Engineer: The target is the EH domain of actin cytoskeleton-regulatory complex protein END3 from Eremothecium gossypii: EIKKYWQIFSGLSPSDNKVTHDQVAPILHNSKLEAGVLGKIWFLSDIDGDGNLDFEEFVICMRLIFDMVNQNITAVPDELPDWLVPGSKVE

The starting antibody Fv, numbered sequentially along each chain, is: VH: QVQLVQSGAEVKKPGASVKVSCKASGYTSIYEPIHWVRQAPGQGLEWMGYILPGYGYTKYNEKFRGKATMTSDTSASTAYMELSSLRSDDTAVYYCARGEGRFSGLAYWGQGTTVTVSS VL: DIVMTQSPSTLSASVGDRVTITCKASQDILSRLAWYQQKPGKAPKLLISDASSLQSGVPSRFSGSGSGTEFTLTISSLQPDDFATYFCQQVRRSPLTFGQGTKLEIK

In silico complex, binder last:
Amino acid sequence: EIKKYWQIFSGLSPSDNKVTHDQVAPILHNSKLEAGVLGKIWFLSDIDGDGNLDFEEFVICMRLIFDMVNQNITAVPDELPDWLVPGSKVE
Amino acid sequence: QVQLVQSGAEVKKPGASVKVSCKASGYTSIYEPIHWVRQAPGQGLEWMGYILPGYGYTKYNEKFRGKATMTSDTSASTAYMELSSLRSDDTAVYYCARGEGRFSGLAYWGQGTTVTVSS
Amino acid sequence: DIVMTQSPSTLSASVGDRVTITCKASQDILSRLAWYQQKPGKAPKLLISDASSLQSGVPSRFSGSGSGTEFTLTISSLQPDDFATYFCQQVRRSPLTFGQGTKLEIK
């Protein structure tokens, strides 16, 4: 599924290998998830807190959205599970 | 240069409510949290919670759930914190603050708003 | 909740002294620790993020170290401007708790 997410990410016209909230917003909106849920997803995904998502953060965002939409999880966790945190972001 | 400017000092009677504002300027994002921190006279710092203005998403310290209500007006670049049913032990300085990342410290602070509750 | 315990609560020292303040977390917080300086009537000032990363404009005599549950703030040669109260804060998990503070006083 990484290849699928890379296609989506690349199609958003990233700058310096990052996408802005505005670029991701249509995906967020089309999910039909409530604003509170989307806010939690965004907060967890933007690990560096710079207001943009690199590809690793984008993948986290997409996985949380798809898992909520497909009902693989019933609630967004308060903390990212260790297996979702990229090694480059653990420090 | 991020700046946070808070509303002025308030004197209230027990049972009243108060709404403190925090206006952000400079390079700020509505998709990064604004935190609220309390400091009672002569005491340490207490984290009250944050709001993510772009989504209205809030996270409260459970100690303040039901006491504090955090809101925002993104068109005005302003976050608000309302305290209800004020008691004398709500007397404190209330700060808004912002970091540069989810796991960073709070690099930018408002000047603080003193709320005094006395009968 | 993760409890942050600072020691000592009060520290008396002279200009030129080397001082250390410790902060202990009740749970592993990795390196998710910040240090602040606060003077009376002023907002806290961030000194250090990520346990050891010095904020821009903070004098190099300040340094931080530690990981996991034990952390230290060191001032290598105390200056008159450094007499203040110091707080640690863990930023790994909500609620983002502060230590109780360490007041650094002139001897």

Analyst: Every structure and outcome here is a computed prediction, and none is a measurement.

Engineer: What happens with heavy-chain Y31Q in CDR-H1 and Y55L in CDR-H2 together?

Analyst: The starting design has no reliable pose, so neither tyrosine has assignable contacts. Predicted affinity decreases, and the start remains our template, the best design so far. The variant cannot be placed either, leaving the drop unexplained.

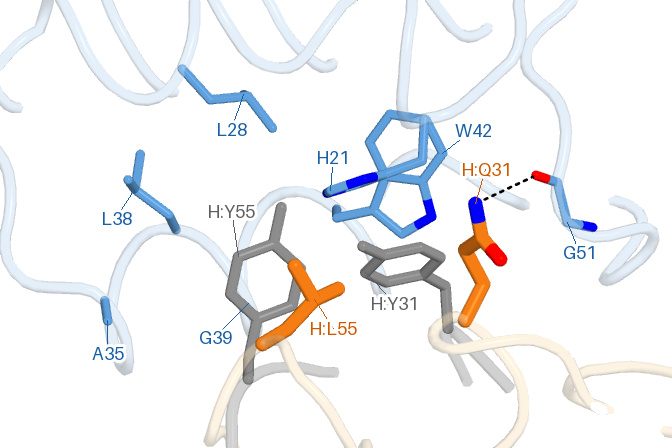
Heavy-chain Y31Q and Y55L near target H21, L28 and W42, with old side chains gray, new ones orange and target residues blue. The close-ups each come from a single predicted structure, whose polar contacts are dashed; the text goes by what most predictions agree on, which may be fewer bonds.

Engineer: And heavy-chain E32N, in CDR-H1?

Analyst: The glutamate's partners are likewise unknown. Predicted affinity increases, and this becomes the template. A pose now emerges, with the asparagine hydrogen-bonding to the backbone of target G49. Aspartates flank that glycine, so removing a negative charge probably relieves repulsion.

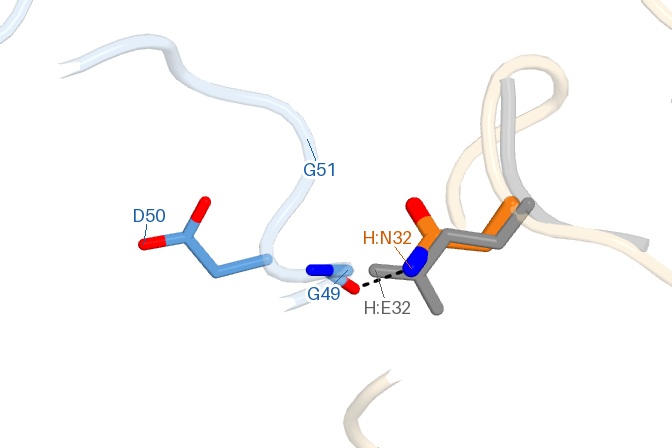
Heavy-chain E32N beside target G49, D50 and G51.

Engineer: How about light-chain S31V with S94K?

Analyst: S31, in CDR-L1, grazes target E91, while the backbone of S94, in CDR-L3, hydrogen-bonds to target E79. The pair underperforms in silico and has no dependable pose. Small polar residues may fit these spots better, but either swap could be responsible.

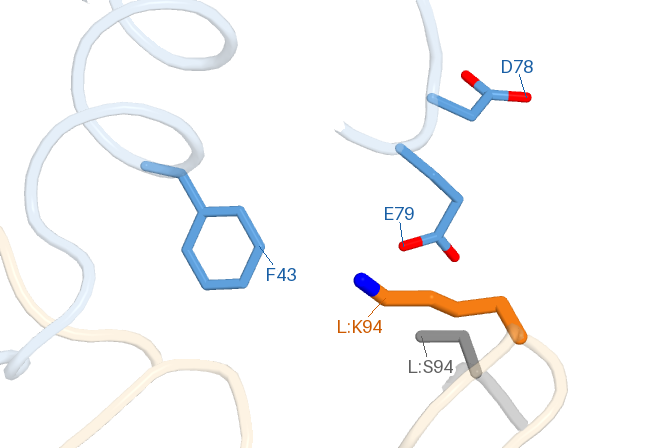
Light-chain S94K with target F43, D78 and E79.

Engineer: What does heavy-chain N32R do?

Analyst: It replaces the asparagine bonded to the backbone of target G49. Predicted affinity decreases slightly. Arginine keeps that bond and lies against target G49, D50 and G51, but contacts elsewhere disappear, including a salt bridge from heavy-chain K59 to target D78. Those losses may outweigh the local gain.

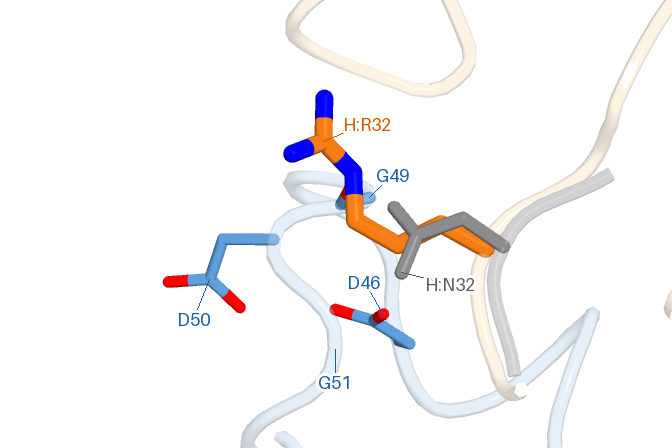
Heavy-chain N32R near target D46, G49, D50 and G51.

Engineer: What about heavy-chain Y50M and Y57D, in CDR-H2?

Analyst: Y50 rests on target F43, and Y57 on target G39 and K40. Predicted affinity decreases, and the pose becomes uncertain. This helical surface may prefer broad rings to a flexible methionine or short aspartate, though the two effects cannot be separated.

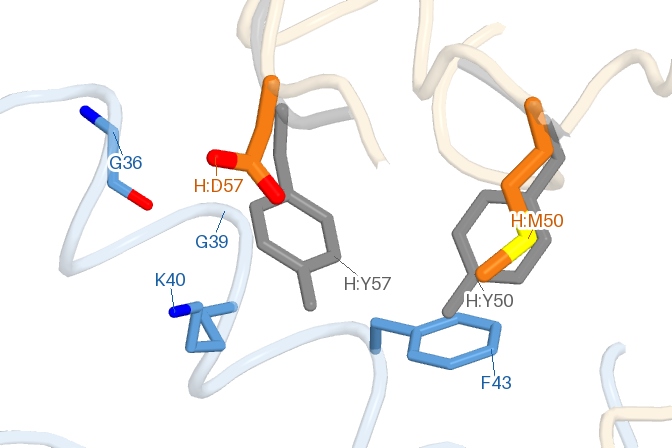
Heavy-chain Y50M and Y57D with target G39, K40 and F43.

Engineer: In CDR-H3, how does heavy-chain R102M fare?

Analyst: The arginine lies along target F43 and L44 and hydrogen-bonds to their backbones. This variant underperforms badly in silico, with no trustworthy pose. Methionine offers a long hydrophobic side chain but cannot donate those bonds, which may explain the loss.

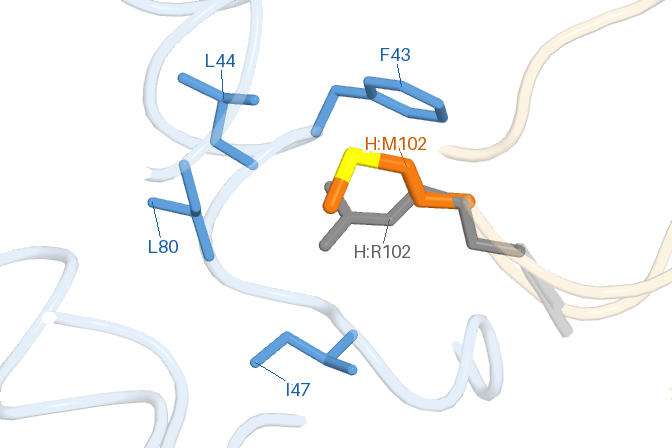
Heavy-chain R102M beside target F43, L44 and I47.

Engineer: And heavy-chain Y31F?

Analyst: This CDR-H1 tyrosine sits against target H21 and W42 and hydrogen-bonds to the histidine. Predicted affinity decreases, and the model no longer settles on a pose. Only the hydroxyl is removed, suggesting that its bond matters in this template.

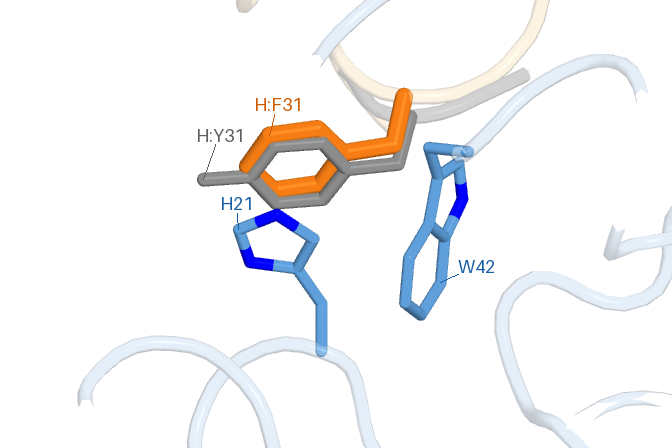
Heavy-chain Y31F next to target H21 and W42.

Engineer: What comes of light-chain L30W, in CDR-L1?

Analyst: The leucine only brushes target V90. Predicted affinity stays about level, and the swap is not kept. Tryptophan reaches target D82 and V90, while the heavy chain gains some contacts and loses others. The larger ring sits at the edge of the interface, where extra coverage seems to bring little net benefit.

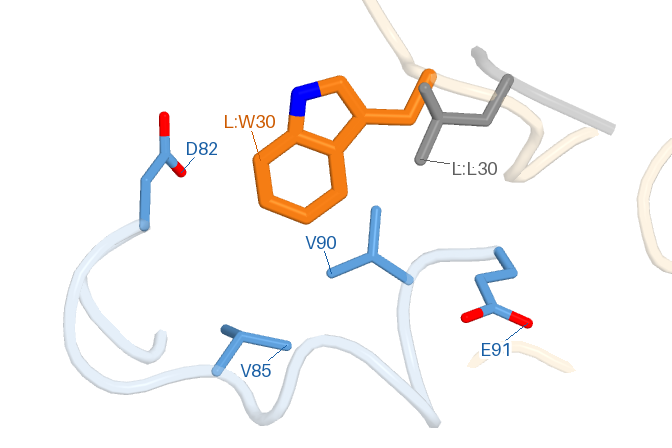
Light-chain L30W near target D82, V85, V90 and E91.

Engineer: Suppose heavy-chain Y31F comes with L52V?

Analyst: Y31 touches target W42 and bonds to target H21, and L52, in CDR-H2, touches target G39. Predicted affinity is essentially unchanged, so the template stays. Phenylalanine still meets target H21 and W42, valine contacts target F43, and new hydrogen bonds elsewhere reach the backbone of target I47, D48 and D50. Valine appears to offset the missing hydroxyl, perhaps by letting the loops shift.

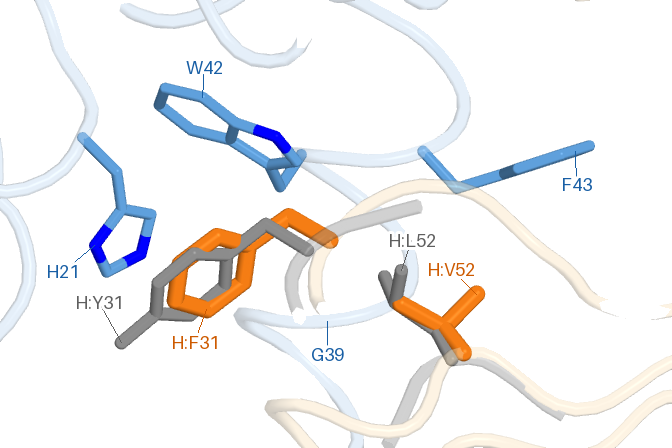
Heavy-chain Y31F and L52V with target H21, G39, W42 and F43.

Engineer: And if heavy-chain Y31F is paired with G56D?

Analyst: Y31 again starts against target H21 and W42, whereas G56, in CDR-H2, has no consistent partner on the target. Predicted affinity decreases sharply, and the binder cannot be placed reliably. The drop is larger than with Y31F alone, so the aspartate probably adds a cost. Glycine may permit a loop shape that aspartate disfavors, but the contacts do not settle this.

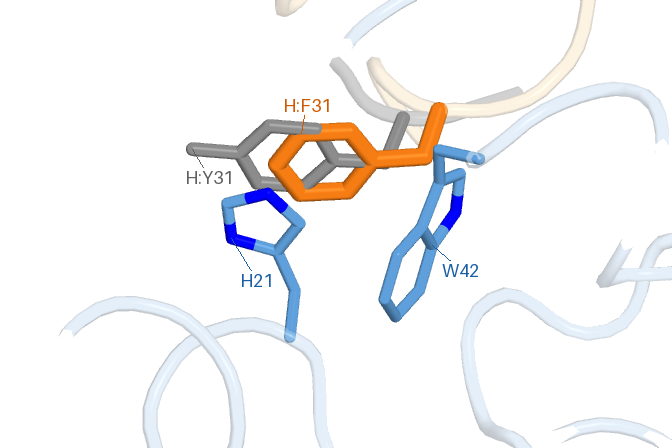
Heavy-chain Y31F alongside target H21 and W42.

Engineer: How do heavy-chain G54L and F103Y fare together?

Analyst: G54, in CDR-H2, makes no lasting contact, and F103, in CDR-H3, leans on target I47. This variant outperforms the template by a wide margin in silico, and both swaps carry forward. Leucine now covers target H21 and W42, while tyrosine keeps the contact with target I47. Heavy-chain Y55 trades target W42 for L28, and heavy-chain R102 gains a backbone-to-backbone bond with target I47. Placing a hydrophobic side chain against two rings is a plausible source of the gain, although neither swap is tested alone.

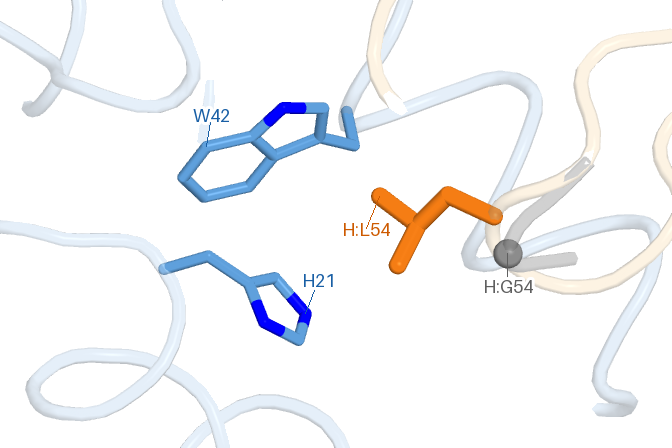
Heavy-chain G54L beside target H21 and W42.

Engineer: What does heavy-chain Y31F do on this template?

Analyst: Here the tyrosine contacts target H21, W42 and G51, without a hydrogen bond to the histidine. The variant performs about equally in silico, so tyrosine stays. Phenylalanine touches the same residues. The hydroxyl seems dispensable once it no longer makes that bond, which shows how the cost of a swap can depend on its neighbors.

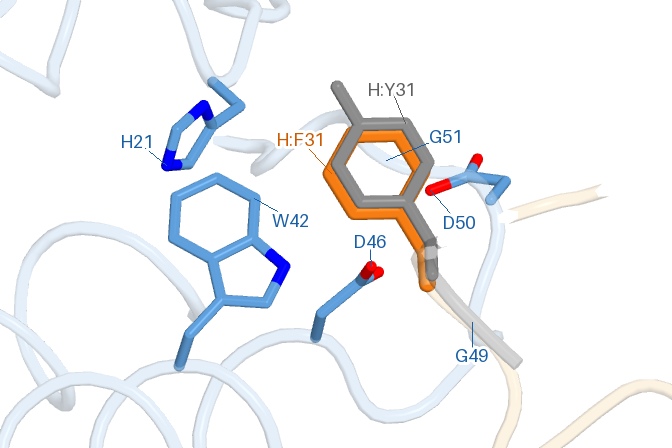
Heavy-chain Y31F with target H21, W42 and G51.

Engineer: What about heavy-chain R102I?

Analyst: The arginine rests on target F43 and L44, hydrogen-bonds to the backbone of that leucine, and pairs its own backbone with that of target I47. Predicted affinity decreases steeply. Isoleucine still lies against target F43, L44 and I47, but the hydrogen bonds are gone. Together with the methionine result, this suggests that hydrophobic contact is not enough here. Arginine's hydrogen bonding, or its positive charge near an acidic surface, probably matters too.

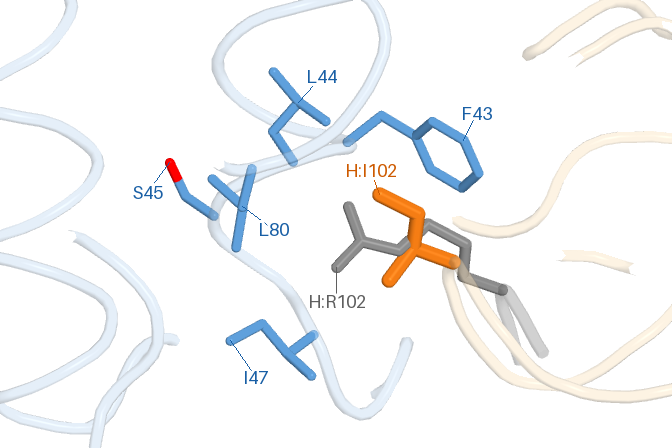
Heavy-chain R102I near target F43, L44 and I47.

Engineer: And heavy-chain L54A with Y57L?

Analyst: L54 covers target H21 and W42, while Y57 spans target G39, K40 and F43. The pair underperforms heavily in silico and leaves the pose unresolved. Both swaps shrink side chains that lie on the target's helices, so lost packing is a likely cause, though the share of each is unknown.

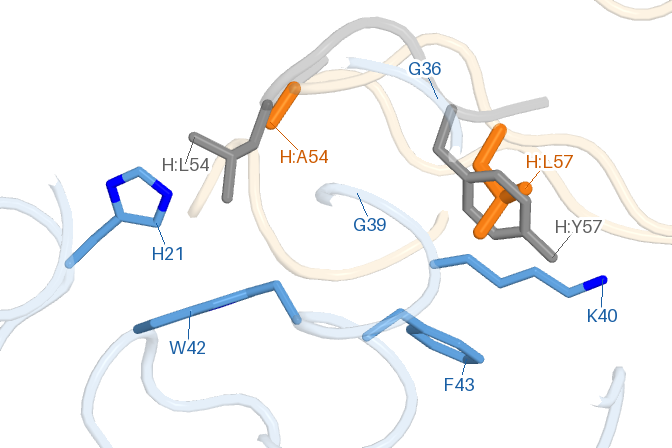
Heavy-chain L54A and Y57L with target H21, G39, K40, W42 and F43.

Engineer: How about heavy-chain L54Y with light-chain R92H?

Analyst: The leucine sits on target H21 and W42, and the arginine, in CDR-L3, just reaches target E79. Predicted affinity decreases. Histidine makes a similarly faint contact, but the new tyrosine only skims target H21 and misses W42. Neighboring heavy-chain Y55 also loses its contacts with target H21 and L28. A large, rigid ring may fit position 54 less well than leucine, although the light-chain swap could contribute.

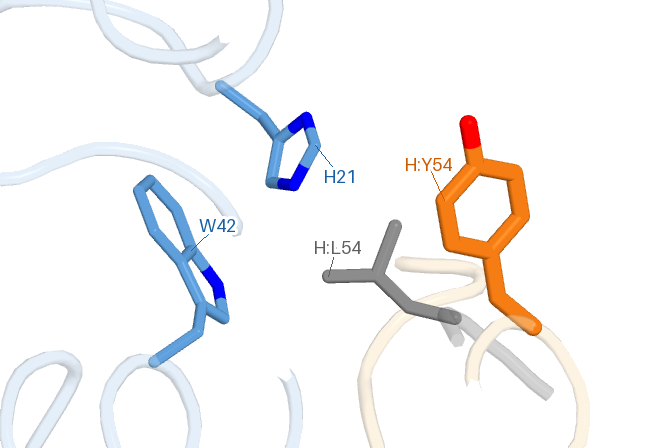
Heavy-chain L54Y next to target H21 and W42.

Engineer: What happens with heavy-chain N32R and light-chain R32Y?

Analyst: The asparagine touches target G49 and bonds to its backbone, while the light-chain arginine, in CDR-L1, has no stable partner. Predicted affinity increases slightly, and both swaps enter the template. The new heavy-chain arginine hydrogen-bonds to the backbones of target D48 and G49, and the tyrosine grazes target V85. A positive side chain should suit that acidic loop, yet N32R alone is slightly unfavorable on the earlier template. The small gain may therefore come from the tyrosine or from the changed surroundings.

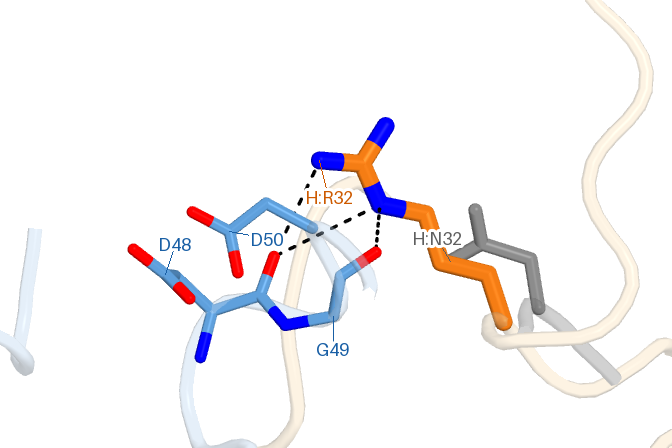
Heavy-chain N32R beside target D48, G49 and D50.

Engineer: And heavy-chain P33A, in CDR-H1?

Analyst: The proline rests against target F43. This variant outperforms the template in silico and replaces it. Alanine touches the same phenylalanine, so the contacts do not explain the gain. Removing proline's constraint on the backbone may let the loop settle more comfortably.

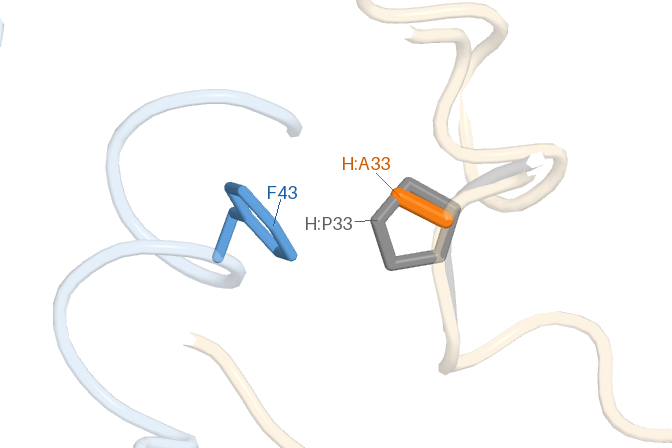
Heavy-chain P33A next to target F43.

Engineer: Which design ranks best overall?

Analyst: That last variant, which far outperforms the start in silico, with moderate confidence in its modelled interface. Relative to the start, it carries heavy-chain E32R, P33A, G54L and F103Y, plus light-chain R32Y.

Its sequence is: VH: QVQLVQSGAEVKKPGASVKVSCKASGYTSIYRAIHWVRQAPGQGLEWMGYILPLYGYTKYNEKFRGKATMTSDTSASTAYMELSSLRSDDTAVYYCARGEGRYSGLAYWGQGTTVTVSS VL: DIVMTQSPSTLSASVGDRVTITCKASQDILSYLAWYQQKPGKAPKLLISDASSLQSGVPSRFSGSGSGTEFTLTISSLQPDDFATYFCQQVRRSPLTFGQGTKLEIK

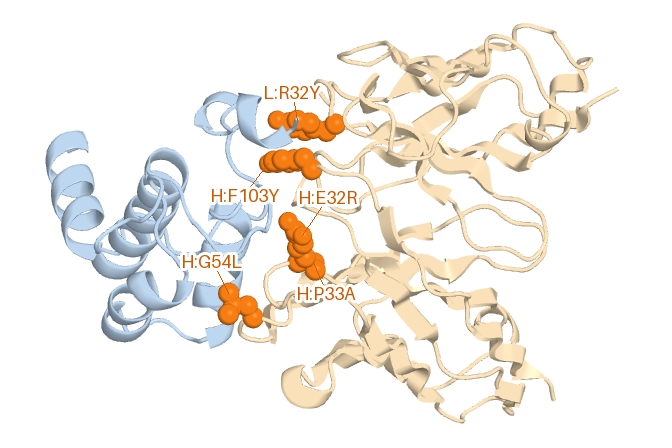
The whole final complex, with the target pale blue, the binder pale orange and side chains that differ from the start as orange spheres.

Engineer: So what does this target want from a binder?

Analyst: The predictions favor aromatic and hydrophobic coverage of its helices, mostly by the heavy chain. Heavy-chain Y31 and L54 cover target H21 and W42, with heavy-chain Y55 extending toward target L28 and L38. Heavy-chain A33, Y50, L52 and Y57 surround target F43, and heavy-chain Y103 meets target I47.

Around the acidic loop, they favor hydrogen-bond donors. Asparagine or arginine at heavy-chain position 32 engages the backbone of target G49, and heavy-chain R102 combines packing with a backbone bond to target I47. At the rim, heavy-chain K59 and light-chain R92 form modelled salt bridges with target D78 and D82, respectively, while the backbone of light-chain S94 bonds to target E79.

On the heavy chain, the predictions disfavor glutamate at 32, proline at 33 and, most strongly, a purely hydrophobic residue at 102. Paired swaps also argue, less directly, against aspartate at 56, replacing the rings at 50 and 57, and going much smaller or larger than leucine at 54.